Side-chain substitutions in a nanobody against a DUF1844 protein

The target was a DUF1844 domain-containing protein from the Bacteroidota/Chlorobiota group.

Target sequence: MSSQSTLNYGNDSPTIPETTMTDSEKHQILFAQLIASLHAGALQQMGKVKNPQTDAVERNLEQAEFTIDMIDMLAEKTKGNITPEEEKLLSTMVRELKLNYVDEKSKDQKPQ

Starting nanobody (VHH), numbered sequentially along the chain: EVQLVESGGGLVQAGGSLRLSCVASGIGKLGFLAAWYRQPPGNERDWVATIILDIELYADSVKGRFTVSRDNAKNTLYLQMNSLEPEDTATYYCWDFYRGIWGQGTLVTVSS

Here is the predicted structure of the unmutated complex.
């Protein structure tokens, strides 16, 4: 029938492990996963990473620029409402992607 | 086929240390967002630490005691666990965002 522990001291029990994420931890992970997905998408669109579905590398620099703009937009809309670590993640990611985009675009504008 | 293989788990006394490793095998490499989770006995799987690009994120319960790192040359994700407590007893899993896959897990038991 009920075999659950009936003892609950409310708080301060060092022997009862807490196994669920806090909302803050959950949101940090969800945010990182969202940004990681957009980052991977932009890299694929610039031809830096193959599609994992076994397709050949396929470039679409217009789509890549749009994806990078979305990350930039997220950085702006979240300003003041994210952790310093999350801010560093976004700024690092945007800078890296923009450098890659300029490099790829220069290959298309001059002799191939 | 790509697999994640954790290792380094075992029995350790409270206050001790362990280093876990996660190696991506087969054709492929760890994604740029990789994480450690753990599942204490009889409980849900809970987030421990994430490394994305070079930014380290930690659950509050392990901050200051655990360190996540990556060695790209060895295609390996590490979790250095110091000052272990009995509440750290769990099966530890690595997770690779790029492929959406989990490892098999490695058991860590911390005795007092």
């Amino acid at each position: 029938m009920s075999s659950q522990s009936t003892l609950n001291y409310g708080n301060d029990s060092p022997t009862i492990p807490e196994t669920t994420m806090t909302d803050s931890e959950k949101h940090q992970i969800l945010f990182a996963q969202l940004i990681a997905s957009l980052h991977a998408g932009a890299l694929q669109q610039m031809g830096k990473v193959k599609n994992p579905q076994t397709d050949a590398v396929e470039r679409n620099l217009e789509q890549a620029e749009f994806t990078i703009d979305m990350i930039d937009m997220l950085a702006e809309k979240t300003k003041g409402n994210i952790t310093p670590e999350e801010e560093k993640l976004l700024s690092t990611m945007v800078r890296e992607l923009k450098l890659n985009y300029v490099d790829e675009k220069s290959k298309d504008q001059k002799p191939q | 086929e790509v697999q994640l293989v954790e290792s380094g788990g075992g029995l350790v006394q409270a206050g001790g240390s362990l280093r876990l490793s996660c190696v991506a095998s087969g054709i492929g490499k760890l994604g740029f967002l990789a994480a450690w989770y753990r599942q204490p006995p009889g409980n849900e799987r809970d987030w421990v630490a994430t490394i994305i690009l070079d930014i380290e994120l930690y659950a509050d319960s392990v901050k200051g005691r655990f360190t996540v790192s990556r060695d790209n040359a060895k295609n390996t994700l590490y979790l250095q666990m110091n000052s272990l407590e009995p509440e750290d007893t769990a099966t530890y899993y690595c997770w690779d965002f790029y492929r959406g896959i989990w490892g098999q897990g490695t058991l860590v038991t911390v005795s007092s």

All structures and binding effects here were computed, not measured.

1. The first candidate combined L57N and Y98N. In the starting binder, Leu57 of CDR2 lay against target Glu85, and Tyr98 of CDR3 against target Val49. Under these substitutions, predicted affinity moved downward, and the starting design remained the parent sequence. The complex could not be modelled reliably. Small polar amides may have replaced the larger contact surfaces poorly, but neither substitution was tested alone.

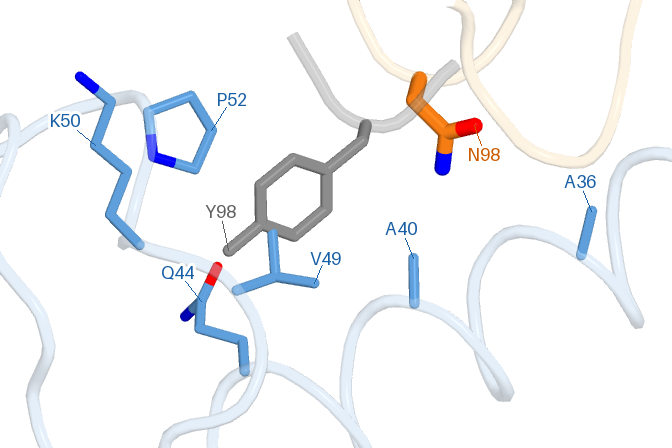
Y98N, with the old side chain gray, the new one orange, and target residues including Val49, Lys50 and Pro52 blue. These views use one predicted model apiece and draw its polar contacts as dashes; some don't hold up in repeat predictions, and the text doesn't count them.

2. G100Q added a side chain in CDR3, where Gly100 had no persistent contact with the target. Compared with the parent sequence, it was predicted to enhance affinity and was carried forward. Gln100 made no lasting contact either, so the contacts did not explain the gain.

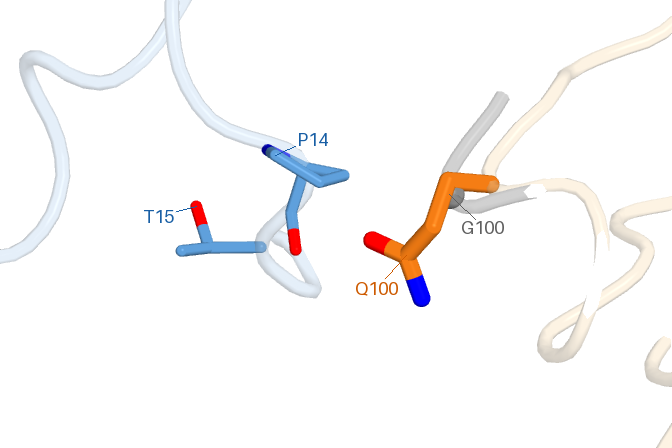
G100Q, shown with target Pro14 and Thr15.

3. F97L replaced a CDR3 ring that rested on the target's helical residues Gln33, Ala36 and Ser37. With this substitution, the modelled association seemed to deteriorate, and Phe97 was kept. Leu97 reached only Gln33, and binder Trp95 lost its own contact with that residue. Leucine, although hydrophobic, probably lacked the broad face needed to cover this patch.

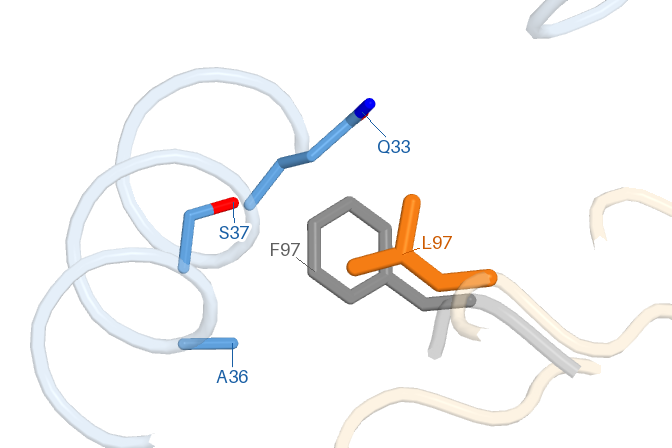
F97L, shown with target Gln33, Ala36 and Ser37.

4. F97K put a flexible, positively charged chain in place of the same ring over target Gln33, Ala36 and Ser37. The predicted outcome was a loss of affinity, and the parent sequence stood. No dependable binding geometry emerged. The patch offered no acidic partner, so burying a lysine there would probably have been costly.

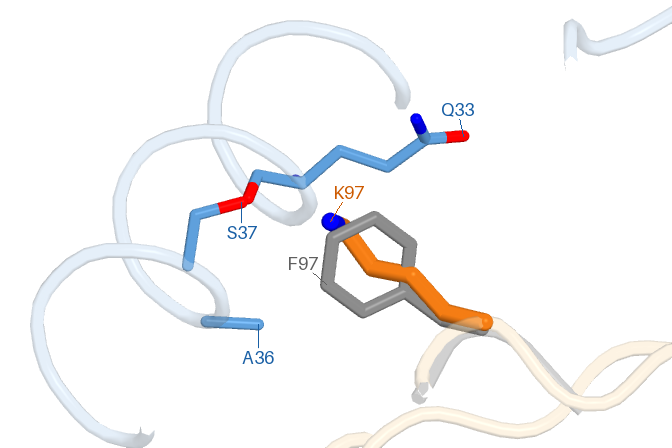
F97K laid onto the earlier design's pose, with target Gln33, Ala36 and Ser37.

5. F97A cut the side chain covering target Gln33, Ala36 and Ser37 down to a methyl group. Following this substitution, the complex showed impaired binding in the prediction, and the candidate was dropped. The binder's placement was uncertain, but alanine was presumably too small to fill the ring's space.

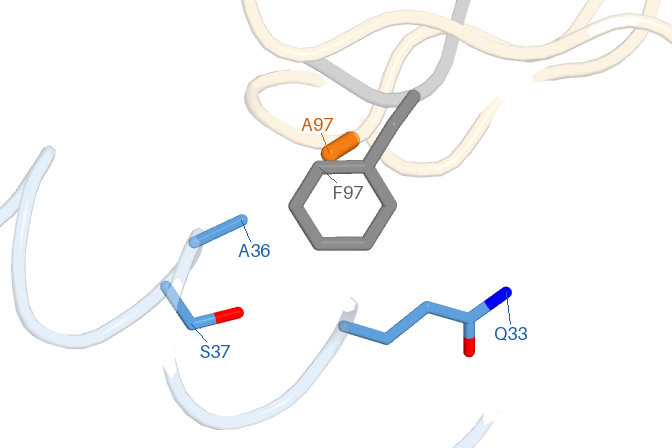
F97A, shown with target Gln33, Ala36 and Ser37.

6. F97S exchanged the ring on target Gln33, Ala36 and Ser37 for a small hydroxyl-bearing side chain. With serine introduced, computed affinity fell, so Phe97 stayed. Ser97 had no consistent contact, despite the polar partners on that helix. All four replacements suggested that this position depended on broad packing.

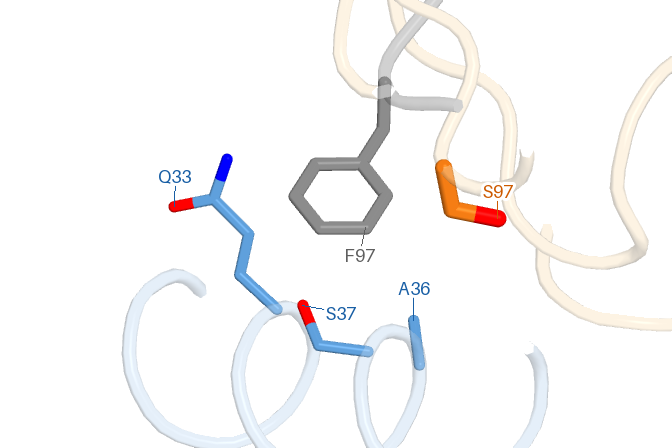
F97S, shown with target Gln33, Ala36 and Ser37.

7. L53S and R99Y came together. Leu53 in CDR2 had touched target Met93, whereas Arg99 in CDR3 had no regular partner. Under this pair, predicted affinity moved upward, and both entered the parent sequence. Neither new residue engaged the target steadily, but binder Phe32 now reached Met93. The smaller serine may have made room for it, although removing the arginine's charge could also have mattered.

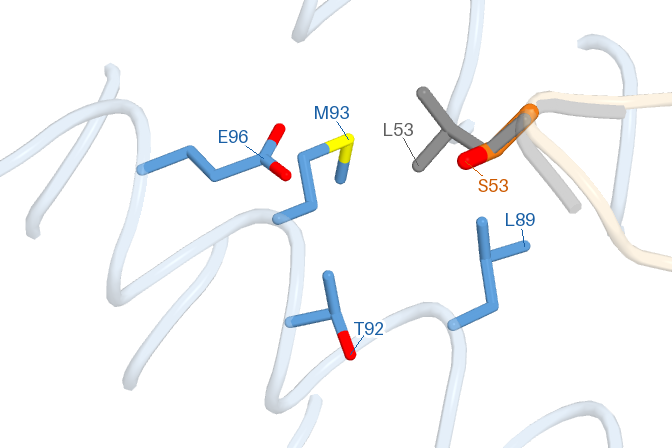
L53S, shown with target Leu89, Thr92, Met93 and Glu96.

8. The next candidate carried L33F and Y98F. Leu33 in CDR1 sat on target Ala32, Gln33 and Ala36, while binder Tyr98 by now hydrogen-bonded to the backbone of target Lys50 and leaned on Pro52. Compared with the parent sequence, the pair was predicted to reduce affinity greatly and was discarded. Phe33 kept the same neighbours, but Phe98 only grazed target Ala40 and Pro52. The binder shifted, separating its Phe32 from target Ala36 and its Trp95 from target Gln33. Crowding at position 33 and loss of the tyrosine hydroxyl were both plausible causes.

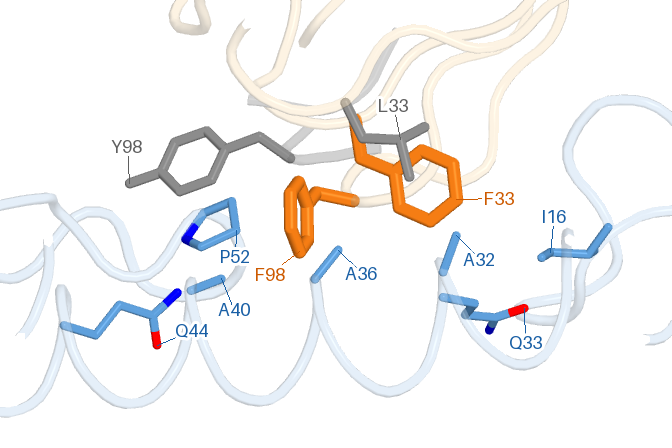
L33F and Y98F, with target residues including Ala32, Gln33, Ala36, Ala40 and Pro52.

9. L33Y and I52L altered two residues sharing a surface: both touched target Ala32 and Ala36, with Leu33 also on Gln33 and CDR2's Ile52 on Leu89. With these substitutions, the predicted association appeared to weaken, and neither was kept. In a shifted pose, Tyr33 found no stable contact, and Leu52 retained Ala36 and Leu89. Binder Asp60 gained packing against target Glu25, but Trp95 left target Gln33. Tyrosine may have been too bulky to sit so near the helix, though its effect was not isolated.

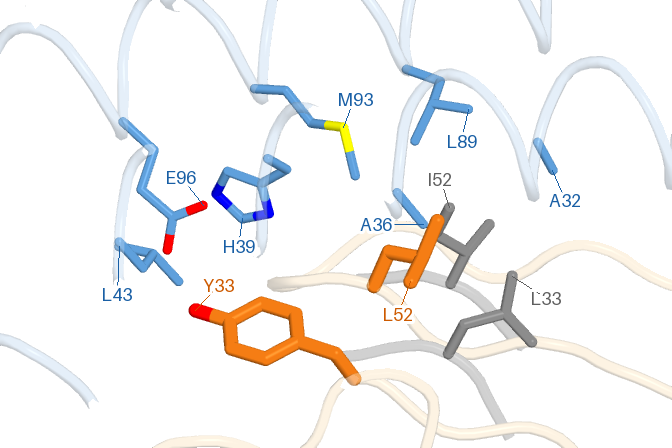
L33Y and I52L, with target residues including Ala32, Ala36 and Leu89.

10. G31S was paired with I52V. Gly31 in CDR1 had no sustained contact, while Ile52 spanned target Ala32, Ala36 and Leu89. Following these substitutions, the modelled complex showed improved binding, and both were adopted. Ser31 gained no steady partner and Val52 kept only Leu89, so the contacts left the improvement unexplained. Serine might have restrained the loop, or valine eased a tight fit.

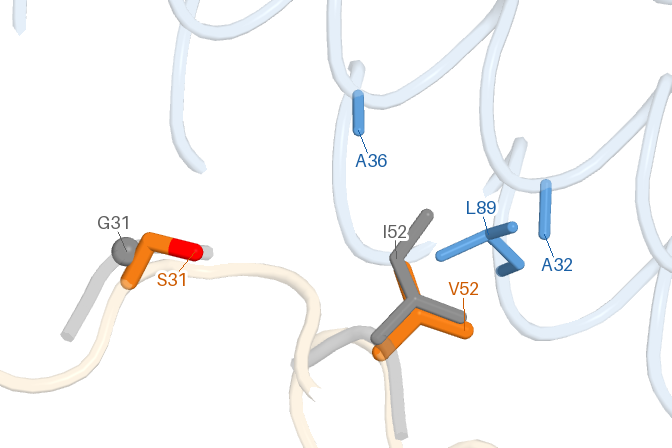
I52V and G31S, shown with target Ala32, Ala36 and Leu89.

11. G28D and F32I both fell in CDR1. Gly28 had no lasting contact, whereas Phe32 lay against target Ala36, His39, Leu89 and Met93. With the pair introduced, predicted affinity rose, and both joined the parent sequence. Asp28 formed no persistent contact, and Ile32 kept all but Leu89. A compact branched side chain may have suited this largely hydrophobic site, but the gain could not be assigned to either substitution.

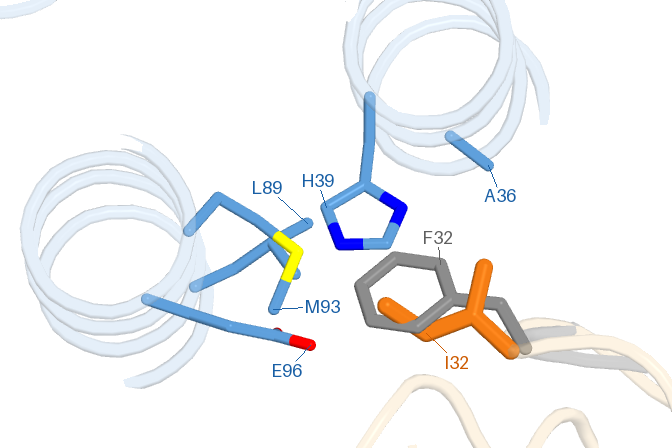
F32I, with target residues including Ala36, His39, Leu89 and Met93.

12. I55L moved the branch point of a CDR2 side chain resting on target Glu85, Lys88 and Leu89. Under this substitution, computed affinity hardly moved, and Ile55 was retained. Leu55 touched only Glu85. The binder settled differently, its Leu57 trading target Glu85 for Gln28 and its Ile32 losing target Met93. The new arrangement may have roughly compensated for the lost packing.

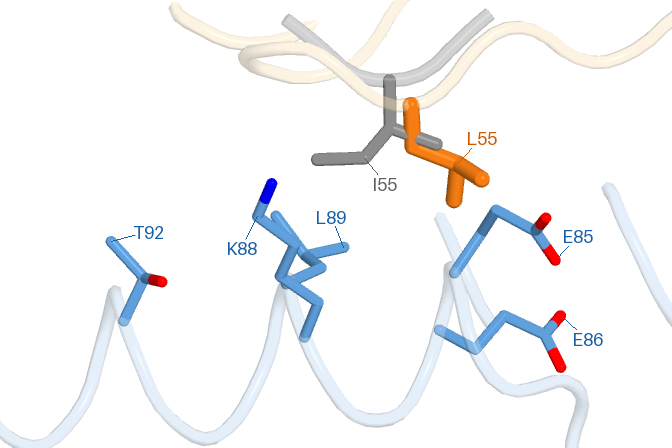
I55L, with target residues including Glu85, Lys88 and Leu89.

13. I55Y and F97V enlarged the residue on target Glu85, Lys88 and Leu89 and shrank the one on Gln33, Ala36 and Ser37. Relative to the parent sequence, they were predicted to reduce affinity and were set aside. Tyr55 kept Glu85 and Leu89, while Val97 merely brushed its patch. As the binder moved, its Tyr37, Val52 and Leu57 gained target Pro14, Ala32 and Gln28, respectively, while its Ile32, Trp47 and Leu57 lost Met93, Glu25 and Glu85. The earlier single substitutions made the missing Phe97 ring a likely contributor.

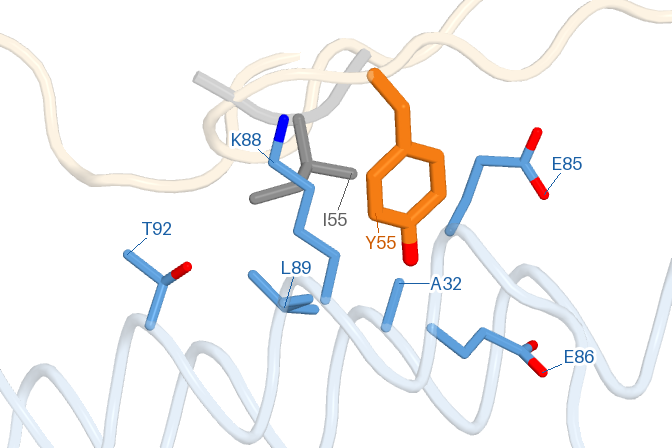
I55Y, with target residues including Glu85, Lys88 and Leu89.

14. D54S and L57I changed CDR2, where Asp54 lightly touched target Lys88 and Leu57 rested on Glu85. With this pair, the modelled association seemed to worsen, leaving the parent sequence unchanged. Ser54 had no regular contact, and Ile57 met target Gln28 in an altered pose. Binder Tyr98 and Trp102 gained target Gln44 and Asn8, respectively. Losing a weak attraction to Lys88, or the packing on Glu85, may have outweighed these additions.

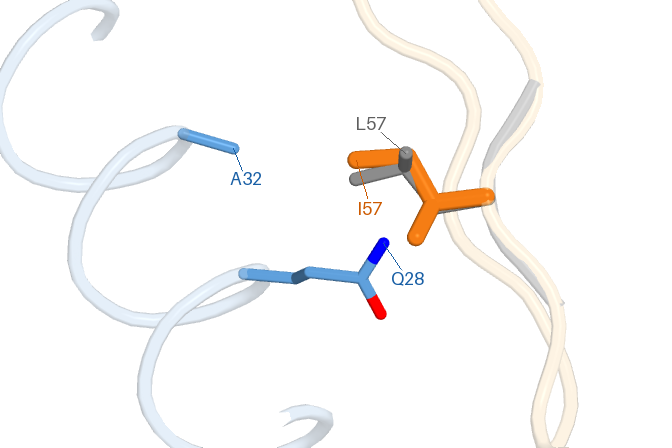
L57I, with the old binder laid onto the new pose and target Gln28 and Ala32 drawn.

15. L33D and L57E placed acids where leucines had covered target Ala32, Gln33 and Ala36, and target Glu85, respectively. The predicted outcome was a loss of affinity, and both leucines stayed. Asp33 kept Ala36 and hydrogen-bonded to target His39; Glu57 remained on Glu85, close to the similarly charged target Glu86. A shift added contacts elsewhere but cost binder Ile32 its hold on Ala36 and Met93, and Trp95 its hold on Gln33. Charge repulsion and lost hydrophobic packing were both likely penalties.

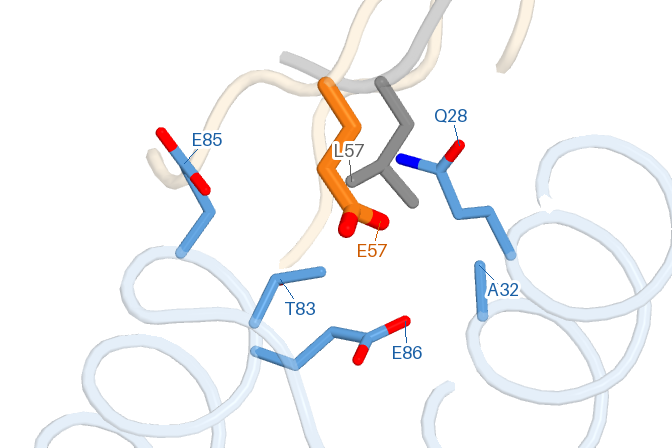
L57E, with target residues including Glu85 and Glu86.

16. L33K was combined with S53T. Binder Leu33 had covered target Ala32, Gln33 and Ala36, while Ser53 only skimmed target Thr92 and Met93. Following these substitutions, predicted binding was severely impaired, and the candidate was dropped. The binder took a different pose, with Lys33 touching and hydrogen-bonding to target Gln33 and Thr53 just reaching Ala36. A hydrogen bond probably could not repay placing a charge against the alanine patch, although threonine may also have contributed.

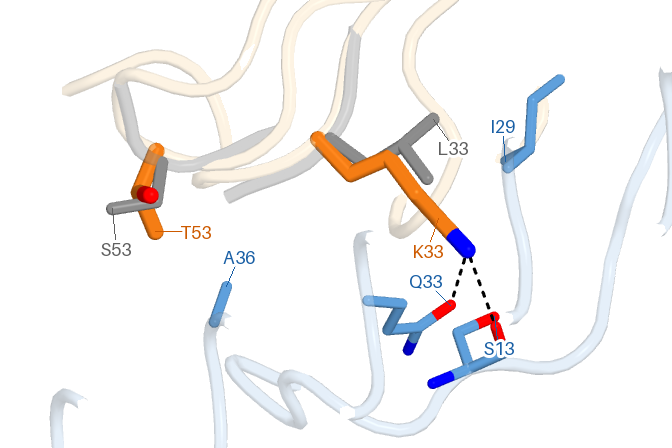
L33K and S53T, with the old binder laid onto the new pose and target Ser13, Ile29, Gln33 and Ala36 drawn.

The best design overall was candidate 11, carrying G28D, G31S, F32I, I52V, L53S, R99Y and G100Q. It was predicted to bind far better than the starting nanobody, with moderate confidence in its modelled interface.

Final sequence: EVQLVESGGGLVQAGGSLRLSCVASGIDKLSILAAWYRQPPGNERDWVATIVSDIELYADSVKGRFTVSRDNAKNTLYLQMNSLEPEDTATYYCWDFYYQIWGQGTLVTVSS

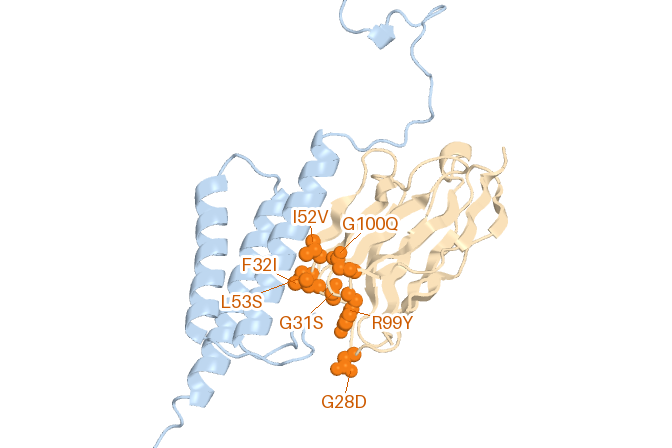
The whole final complex, with the target pale blue, the binder pale orange, and side chains that differ from the start as orange spheres.

The predictions favored closely fitted hydrophobic side chains against this target's helices. At the centre, binder Leu33 covered target Ala32, Gln33 and Ala36, Phe97 covered Gln33, Ala36 and Ser37, and Trp95 also met Gln33. Aliphatic residues extended this surface: binder Ile32 on target Ala36, His39 and Met93, and Val52, Ile55 and Leu57 along target Glu85, Lys88 and Leu89. Binder Tyr98 offered a ring to target Pro52 and a hydrogen bond to the Lys50 backbone. In the framework, which was never varied, Trp47 lay on target Met21, Glu25 and Ile29, and Asp60 made a backbone hydrogen bond to Glu25 despite their like charges.

The predictions most clearly disfavored replacing the ring at binder position 97 with a smaller or charged side chain. Paired substitutions also argued, less directly, against aromatic or charged residues at 33, against replacing Leu57, particularly with an acid near the target's glutamates, and against giving up Tyr98. Every predicted gain came with Leu33, Phe97 and Tyr98 intact, in candidates that changed residues lacking steady target contact, usually alongside a smaller side chain at 32, 52 or 53.